# Designing a minibinder for an Eggerthellaceae universal stress protein

The target is a universal stress protein from an Eggerthellaceae bacterium.

Target sequence: MMITKGASMAHYNKILAALDSGDTQLAVARRALSIAHDDHAEVLFVHIVDSTELEQARVDIVHYTETCKQAIEENLAEQLDTAAKDECIPAVNILVRGGIVNEALSIVAKDFNPDLVICGVRGLSGIKYAFLGSVSTYLVRHMECDVLVVRPEMLDEAKDL

Starting binder sequence: MLEVLEYLIHPPVEAEDEDGNPIRVYPVRALLSDGRIVRFELMTAVDEDQLSSQFKAFEEAIQ

Computed backbone of the complex, before any changes:
């Protein structure tokens, strides 16, 4: 039960969860929804498709962003279904758009006006500490609200020793 | 094997170092794998990216 409090001691109302395509997506989603349940907060999941990725996909932006959104919905299907049935969580939405990643995140954050932004990080090979990439560093430096940086849930697996 | 599970980073406060250079001070709360919440501050020059190296220093210090 101590885990349910986490590092967050504030009471949040609007959570923006920045998702990438990597393996931190599930960890970020689970943490965002756990806080949302506890605080009765709405959640906006955001994924930005970089302009270079759009060109490499060789399809129009509308089709590609919809495909990306569907992939996120599939990856998080269990978590999203649970959250949809959770009366403590007033809203859960997913936004996928193209653009320059840091600029697009700033625009979405300004429009949504979150009081918590959540992002994930991984350790690099041979590095045990949280290594912030360009996106997570940008969020920490530029958001006007609390930023929660989450590592993958490897410690739950350690508890199963 | 004490690890940090997550960092909660509050918006920075503008300040100056001992030489009068502008810095940002970020209050941070870290959730450790043993359940403790540890509070500390990160201090960066306004235009420098030193966040990852300071997390490294913190994580080494708690061992």
């Amino acid at each position: 039960m101590m885990i349910t409090k986490g590092a967050s001691m504030a009471h949040y109302n609007k959570i923006l969860a920045a998702l990438d395509s990597g393996d931190t997506q599930l960890a970020v989603a689970r943490r965002a929804l756990s806080i949302a349940h506890d605080d009765h907060a709405e959640v906006l999941f955001v994924h930005i498709v970089d302009s270079t990725e759009l060109e490499q996909a060789r399809v129009d932006i509308v089709h590609y962003t919809e495909t990306c959104k569907q992939a996120i919905e599939e990856n998080l299907a269990e978590q999203l279904d649970t959250a949809a049935k959770d009366e403590c969580i007033p809203a859960v939405n997913i936004l996928v758009r193209g653009g320059i990643v840091n600029e697009a995140l700033s625009i979405v954050a300004k429009d949504f006006n979150p009081d918590l932004v959540i992002c994930g990080v991984r350790g690099l090979s041979g590095i045990k500490y949280a290594f912030l990439g360009s996106v997570s560093t940008y969020l920490v430096r530029h958001m006007e609200c609390d930023v929660l940086v989450v590592r993958p849930e490897m410690l739950d697996e350690a508890k199963d020793l | 094997m004490l690890e940090v599970l997550e960092y909660l980073i509050h918006p920075p406060v503008e300040a100056e170092d001992e030489d009068g250079n502008p810095i940002r001070v970020y209050p941070v709360r870290a959730l450790l794998s043993d359940g403790r919440i540890v509070r500390f501050e990160l201090m960066t020059a306004v235009d420098e990216d030193q966040l990852s190296s300071q997390f490294k220093a913190f994580e080494e210090a708690i061992q």

Every structure and binding effect described here is computed, not measured.

## The loops and helix

Mutant 1. What does the binder loop mutation V46→M do?

Result: Predicted affinity is lower, so the starting design remains the running best. The V46 backbone hydrogen-bonds to target R141, whereas M46 has no lasting partner and the binder docks differently.

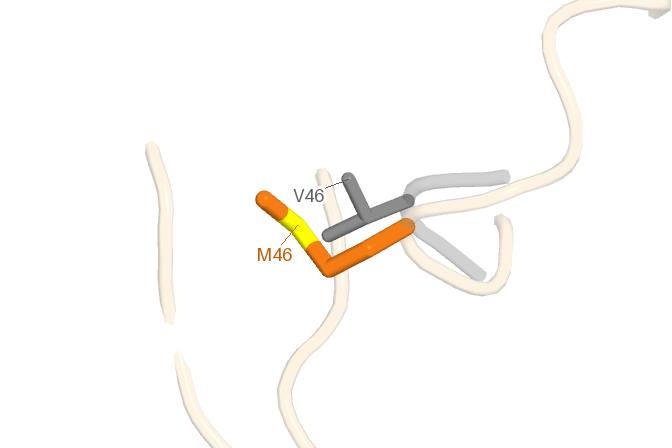
V46→M, with the old binder overlaid on the new placement, the old side chain gray and the new orange; target residues, blue in close-ups, are too distant to appear. The close-ups each come from a single predicted structure, whose polar contacts are dashed; the text goes by what most predictions agree on, which may be fewer bonds.

Mutant 2. What follows from E3→N, near the binder's N-terminus?

Result: The mutant scores above the running best, and N3 is carried forward. Neither residue touches the target consistently, and binder E59 loses its packing against target Y129, so the contacts do not explain the gain.

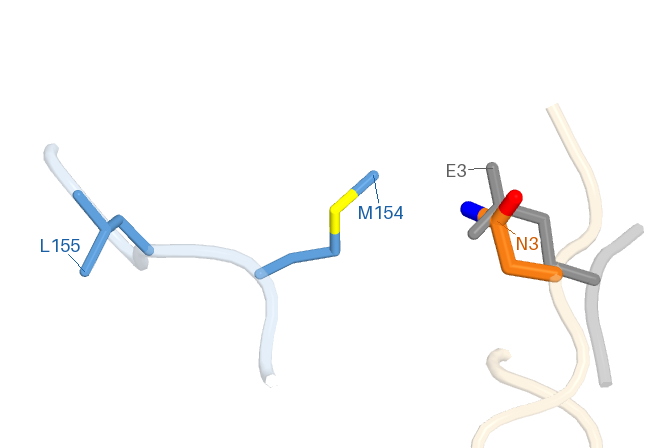
E3→N, with target M154 and L155.

Mutant 3. How does the binder respond to R29→D in strand 3, plus E48→P, S52→D and K56→E in the helix?

Result: Predicted affinity is lower, and all four are discarded. The binder sits differently, losing the hydrogen bonds from E48 to target R141 and from S52 to the backbone of target F131 and L132. Binder position 56 also leaves target F131. No single mutation can be blamed.

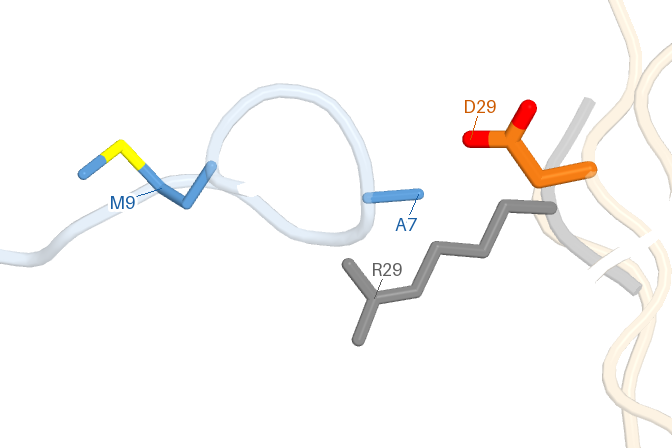
R29→D, with target A7 and M9.

## The first strand

Mutant 4. What happens with I9→V in the binder's first strand?

Result: It scores far below the running best, so I9 stays. Isoleucine pairs its backbone with target V147 and rests against target V140 and V149. Valine keeps none of these contacts, and the binder shifts. Isoleucine's extra carbon probably helps fill this hydrophobic patch.

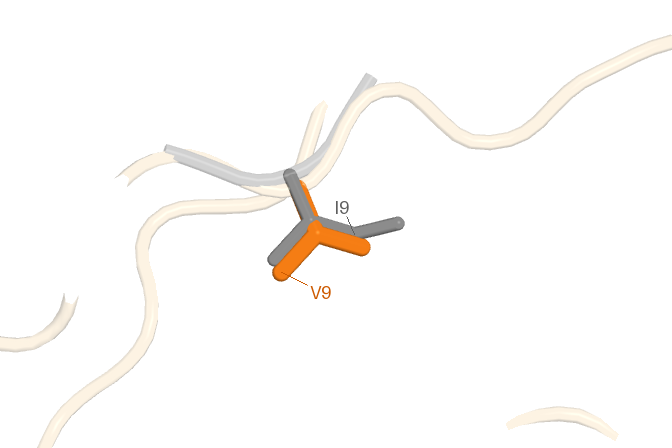
I9→V, with the old binder overlaid on the new placement and no target residue in range.

Mutant 5. And L8→V, one binder position earlier?

Result: Predicted affinity is much lower, and L8 is retained. Leucine reaches target A7, S8, D146 and L148, while valine keeps only L148. The binder moves, and its L51 parts from target R141. The shorter, beta-branched side chain seems unable to span this surface.

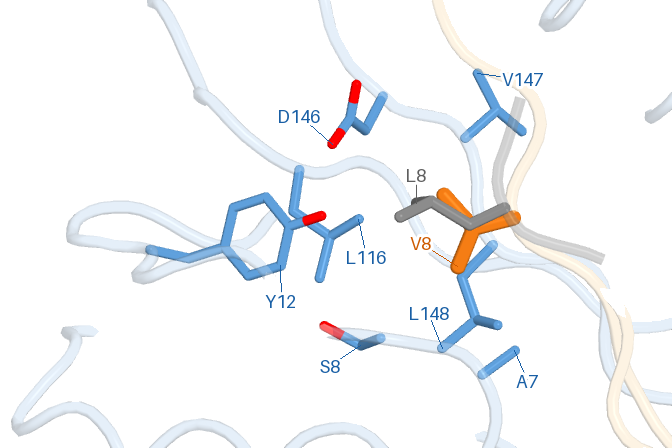
L8→V, with nearby target residues including A7, S8, D146 and L148.

## The helix and the surrounding interface

Mutant 6. What is the effect of E59→W in the binder helix?

Result: This mutant scores far below the running best and is dropped. A salt bridge to target R151 gives way to packing against target K128 and Y129. Binder M1 and K56 gain contacts there too, but binder E48 and L51 lose target R141 and V140, respectively. The added packing apparently cannot offset these losses.

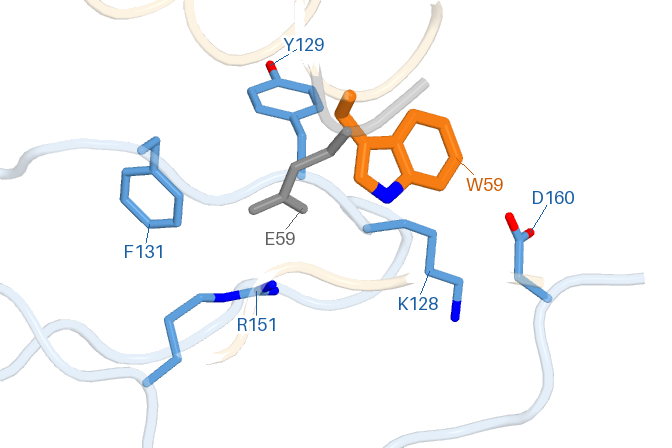
E59→W, with target K128, Y129, F131, R151 and D160.

Mutant 7. What if the binder takes N3→E, L5→I, S52→N and F55→L together?

Result: Predicted affinity is much lower, and none is kept. The binder adopts another arrangement, without L5's backbone pairing to target R151 or the contacts of S52 and F55 with target F131 and L132. Binder position 3 has no stable partner either way. The four effects cannot be separated.

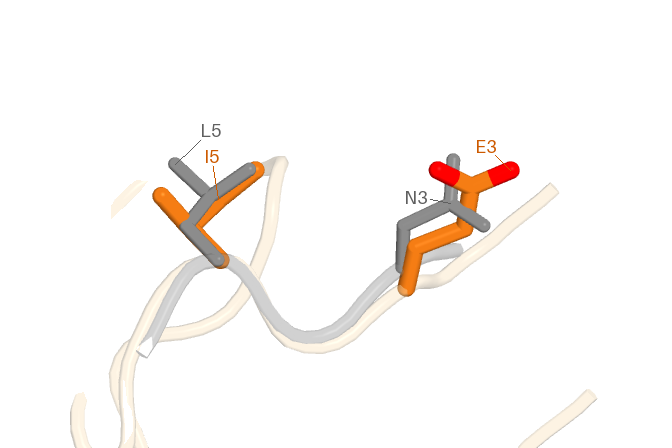
L5→I and N3→E, with the old binder overlaid on the new placement and no target residue nearby.

Mutant 8. How does the binder loop mutation T44→E fare?

Result: It scores above the running best and replaces it. Neither residue holds a target contact, so the benefit may be indirect. Binder N3 now meets target M154, binder E48 meets target T137, and the binder's A45 backbone hydrogen-bonds to target R141. That arginine loses its links to binder R24, E48 and L51.

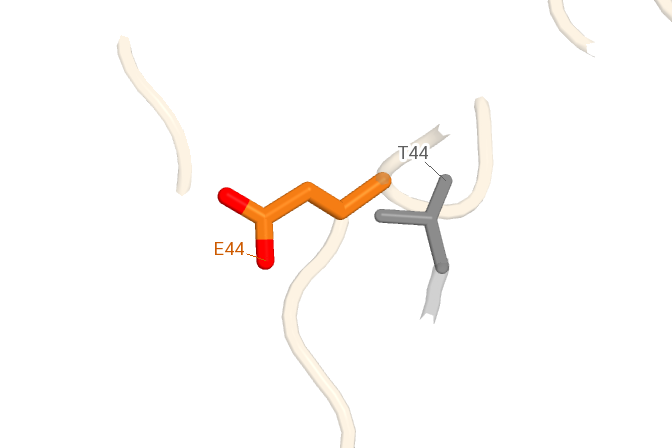
T44→E, with no target residue near enough to draw.

## The strand pairing

Mutant 9. What comes of combining binder strand mutation Y7→W with H10→P, E48→D and K56→V?

Result: Predicted affinity is lower, so the set is discarded. W7 keeps the backbone pairing with target V149 and adds packing against it and target F131. D48 bonds through its backbone to target R141, and V56 meets target F131 instead of Y129. P10 loses histidine's hydrogen bond to target D146, a plausible cost that this mutant does not isolate.

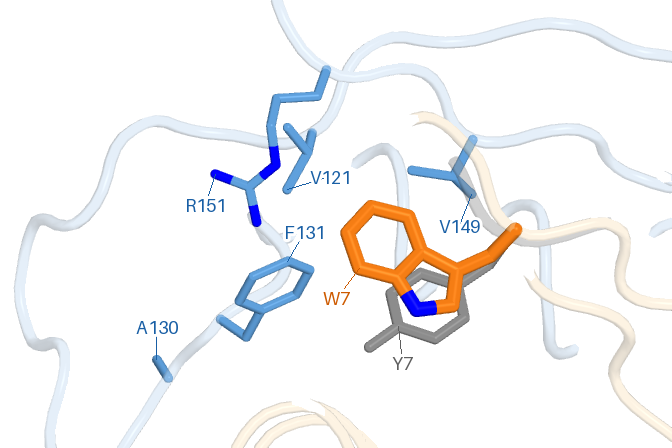
Y7→W, with target V121, A130, F131, V149 and R151.

Mutant 10. What does an aromatic ring, L8→Y, do in the binder strand?

Result: The mutant scores far below the running best, and L8 stays. Its contacts with target D146 and L148 vanish as the binder docks differently. With both smaller valine and larger tyrosine disfavored, this site appears to select for leucine's size and shape.

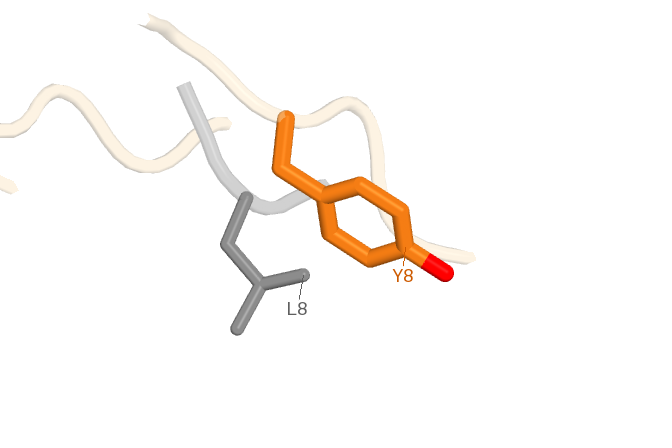
L8→Y, with the old binder overlaid on the new placement and no target residue in range.

## The helix face and binder loops

Mutant 11. How does S52→D behave alone in the binder helix?

Result: Predicted affinity is about the same, and S52 is retained. Aspartate preserves the hydrogen bond to target L132's backbone, adds one to target F131 and touches target A130. Binder V4, E6 and L51 each lose a contact, perhaps cancelling the additions.

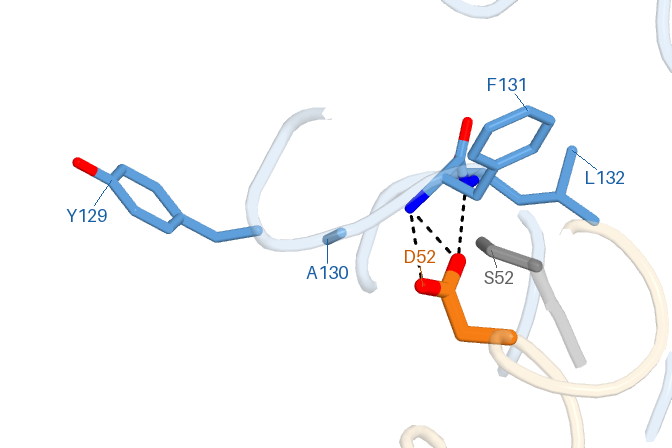
S52→D, with target Y129, A130, F131 and L132.

Mutant 12. What about V4→A, just before the binder's first strand?

Result: It scores roughly level with the running best and is not adopted. V4's backbone hydrogen bond to target R151 fades to a glancing contact, while binder Y7 and F55 pick up target F131. The valine side chain seems to matter little.

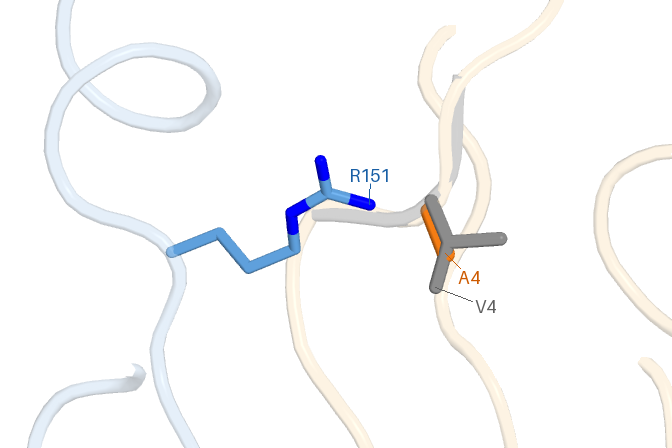
V4→A, with target R151.

Mutant 13. What happens when the binder combines R29→D, E48→P, S52→D and Q54→E?

Result: Predicted affinity is much lower, and all are dropped. D29 loses target A7 and S8, P48 only grazes target T137 and R141, and binder L51 leaves target T137 and V140. D52 still bonds to target L132, and position 54 remains unengaged. Since S52→D alone is neutral, suspicion falls on the others or their combination; proline, for example, can distort a helix.

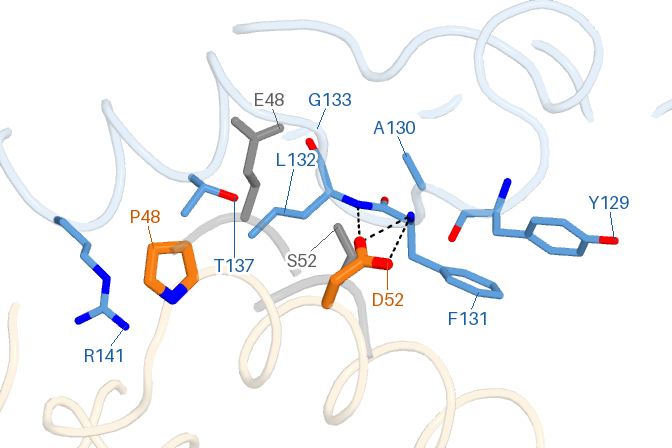
S52→D and E48→P, with target Y129 through G133, T137 and R141.

Mutant 14. How does A45→K affect the loop before the binder helix?

Result: This mutant scores far below the running best, so A45 stays. The backbone hydrogen bond to target R141 disappears and the binder is repositioned. A long, positive side chain may be repelled by that arginine or may crowd the loop.

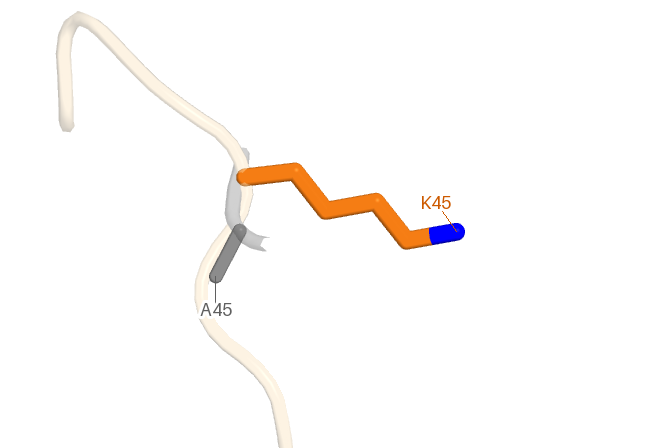
A45→K, with the old binder overlaid on the new placement and no target residue nearby.

Mutant 15. What does the hydrophobic mutation E48→L do in the binder helix?

Result: Predicted affinity is essentially unchanged, and E48 remains. Glutamate lies against target G133, S134 and T137, and leucine against target L132 and G133. A negative charge therefore seems unnecessary here.

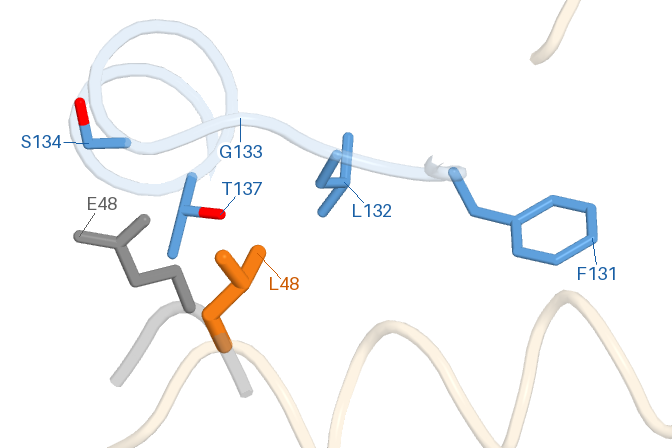
E48→L, with target F131 through S134 and T137.

Mutant 16. What follows from reversing a binder charge with K56→E?

Result: The mutant scores about even with the running best, which keeps K56. Lysine leans on target Y129, whereas glutamate only brushes target Y129 and A130. Binder V4 and S52 also lose hydrogen bonds, suggesting that these contacts are not decisive.

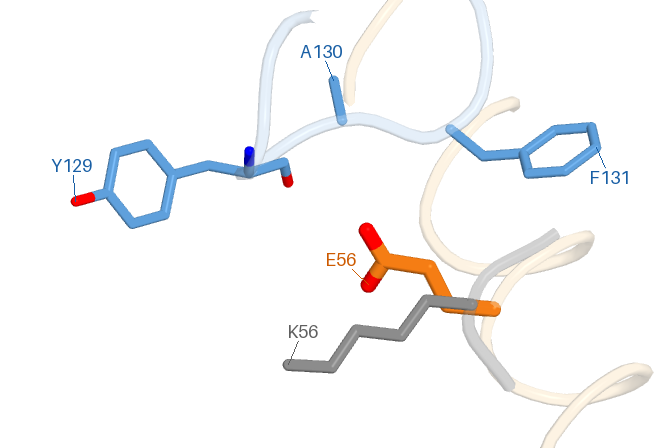
K56→E, with target Y129, A130 and F131.

Mutant 17. How does the binder fare with P12→V and S33→D in loops, I37→V in strand 4 and F55→L in the helix?

Result: Predicted affinity is higher, and all four join the running best. L55 keeps phenylalanine's hydrophobic contact with target L132. Positions 12 and 33 have no lasting partner before or after, V37 loses target A7, and binder L51 loses target T137 and V140. The contacts do not explain the gain, and no one mutation earns the credit.

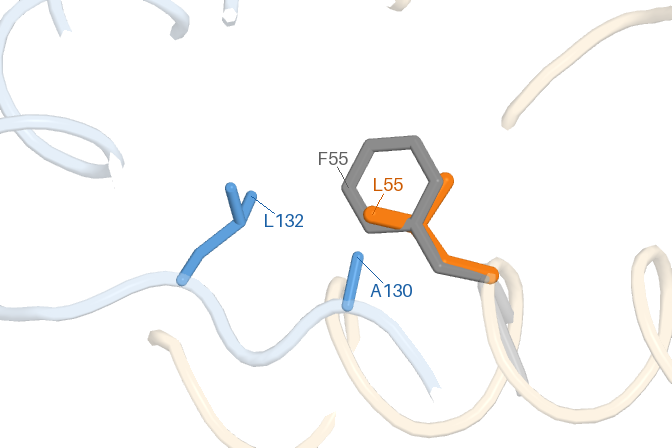
F55→L, with target A130 and L132.

Mutant 18. What does the reversion N3→E do in this binder?

Result: It scores on a par with the running best, so N3 stays. Packing against target M154 is exchanged for a salt bridge to target R151. Asparagine's earlier advantage apparently depends on the rest of the sequence.

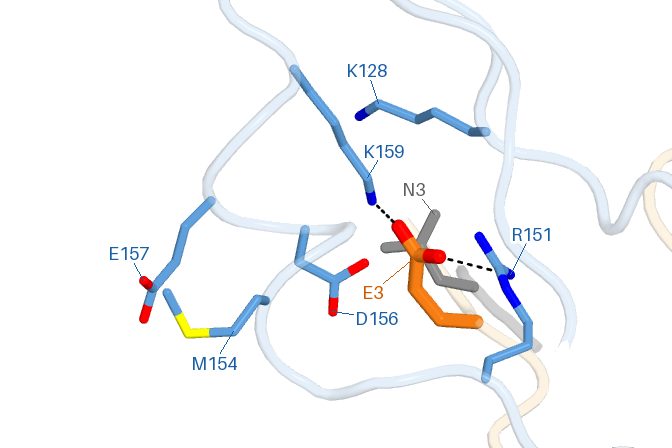
N3→E, with nearby target residues including K128, R151 and M154.

Mutant 19. What is the effect of E48→N in the binder helix?

Result: Predicted affinity is about the same, and E48 is kept. Both residues touch target G133 and T137, but asparagine hydrogen-bonds to the backbone of target L132 instead of S134. As with leucine, this surface seems to accept varied chemistry.

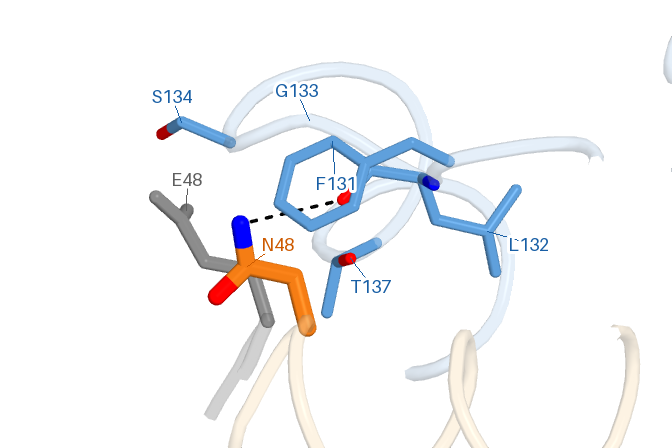
E48→N, with target F131 through S134 and T137.

## The whole interface

The overall best is mutant 17, whose predicted affinity is much higher than the starting design's. It carries E3→N, P12→V, S33→D, I37→V, T44→E and F55→L.

Final binder sequence: MLNVLEYLIHPVVEAEDEDGNPIRVYPVRALLDDGRVVRFELMEAVDEDQLSSQLKAFEEAIQ

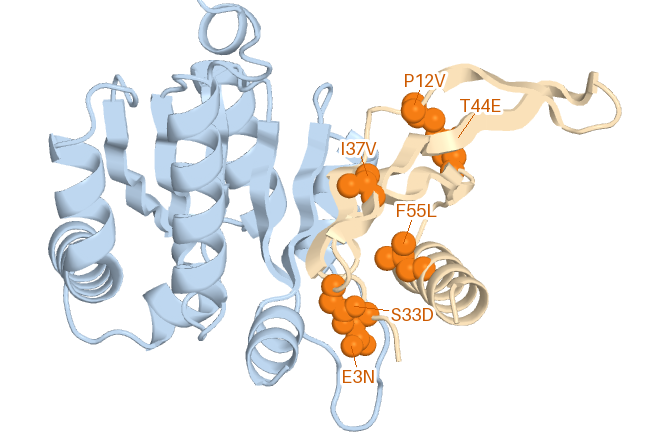
The final complex, with the target pale blue, the binder pale orange and side chains that differ from the start as orange spheres.

The predictions favor a binder strand that extends the target's sheet, with binder L5, Y7 and I9 pairing backbones with target R151, V149 and V147. Side-chain fit appears strict: leucine is preferred at binder position 8, against target L148, and isoleucine at 9, against target V140. Binder E6 adds a salt bridge to target R31, and binder H10 a hydrogen bond to target D146, though neither is tested alone.

Along the binder helix, the favored design places hydrophobic residues at 51 and 55 against target L132, a small hydrogen-bonding residue such as serine or aspartate at 52, and glutamate at 59 facing target R151. In the preceding loop, the predictions favor glutamate at 44 and alanine at 45, whose backbone meets target R141. Binder positions 4, 48 and 56 tolerate the single mutations tried.

The binder mutations to avoid, by these predictions, are valine at 8 or 9, tyrosine at 8, lysine at 45, methionine at 46 and tryptophan at 59. Proline at 10 or 48 and aspartate at 29 are suspect, but appear only in combinations.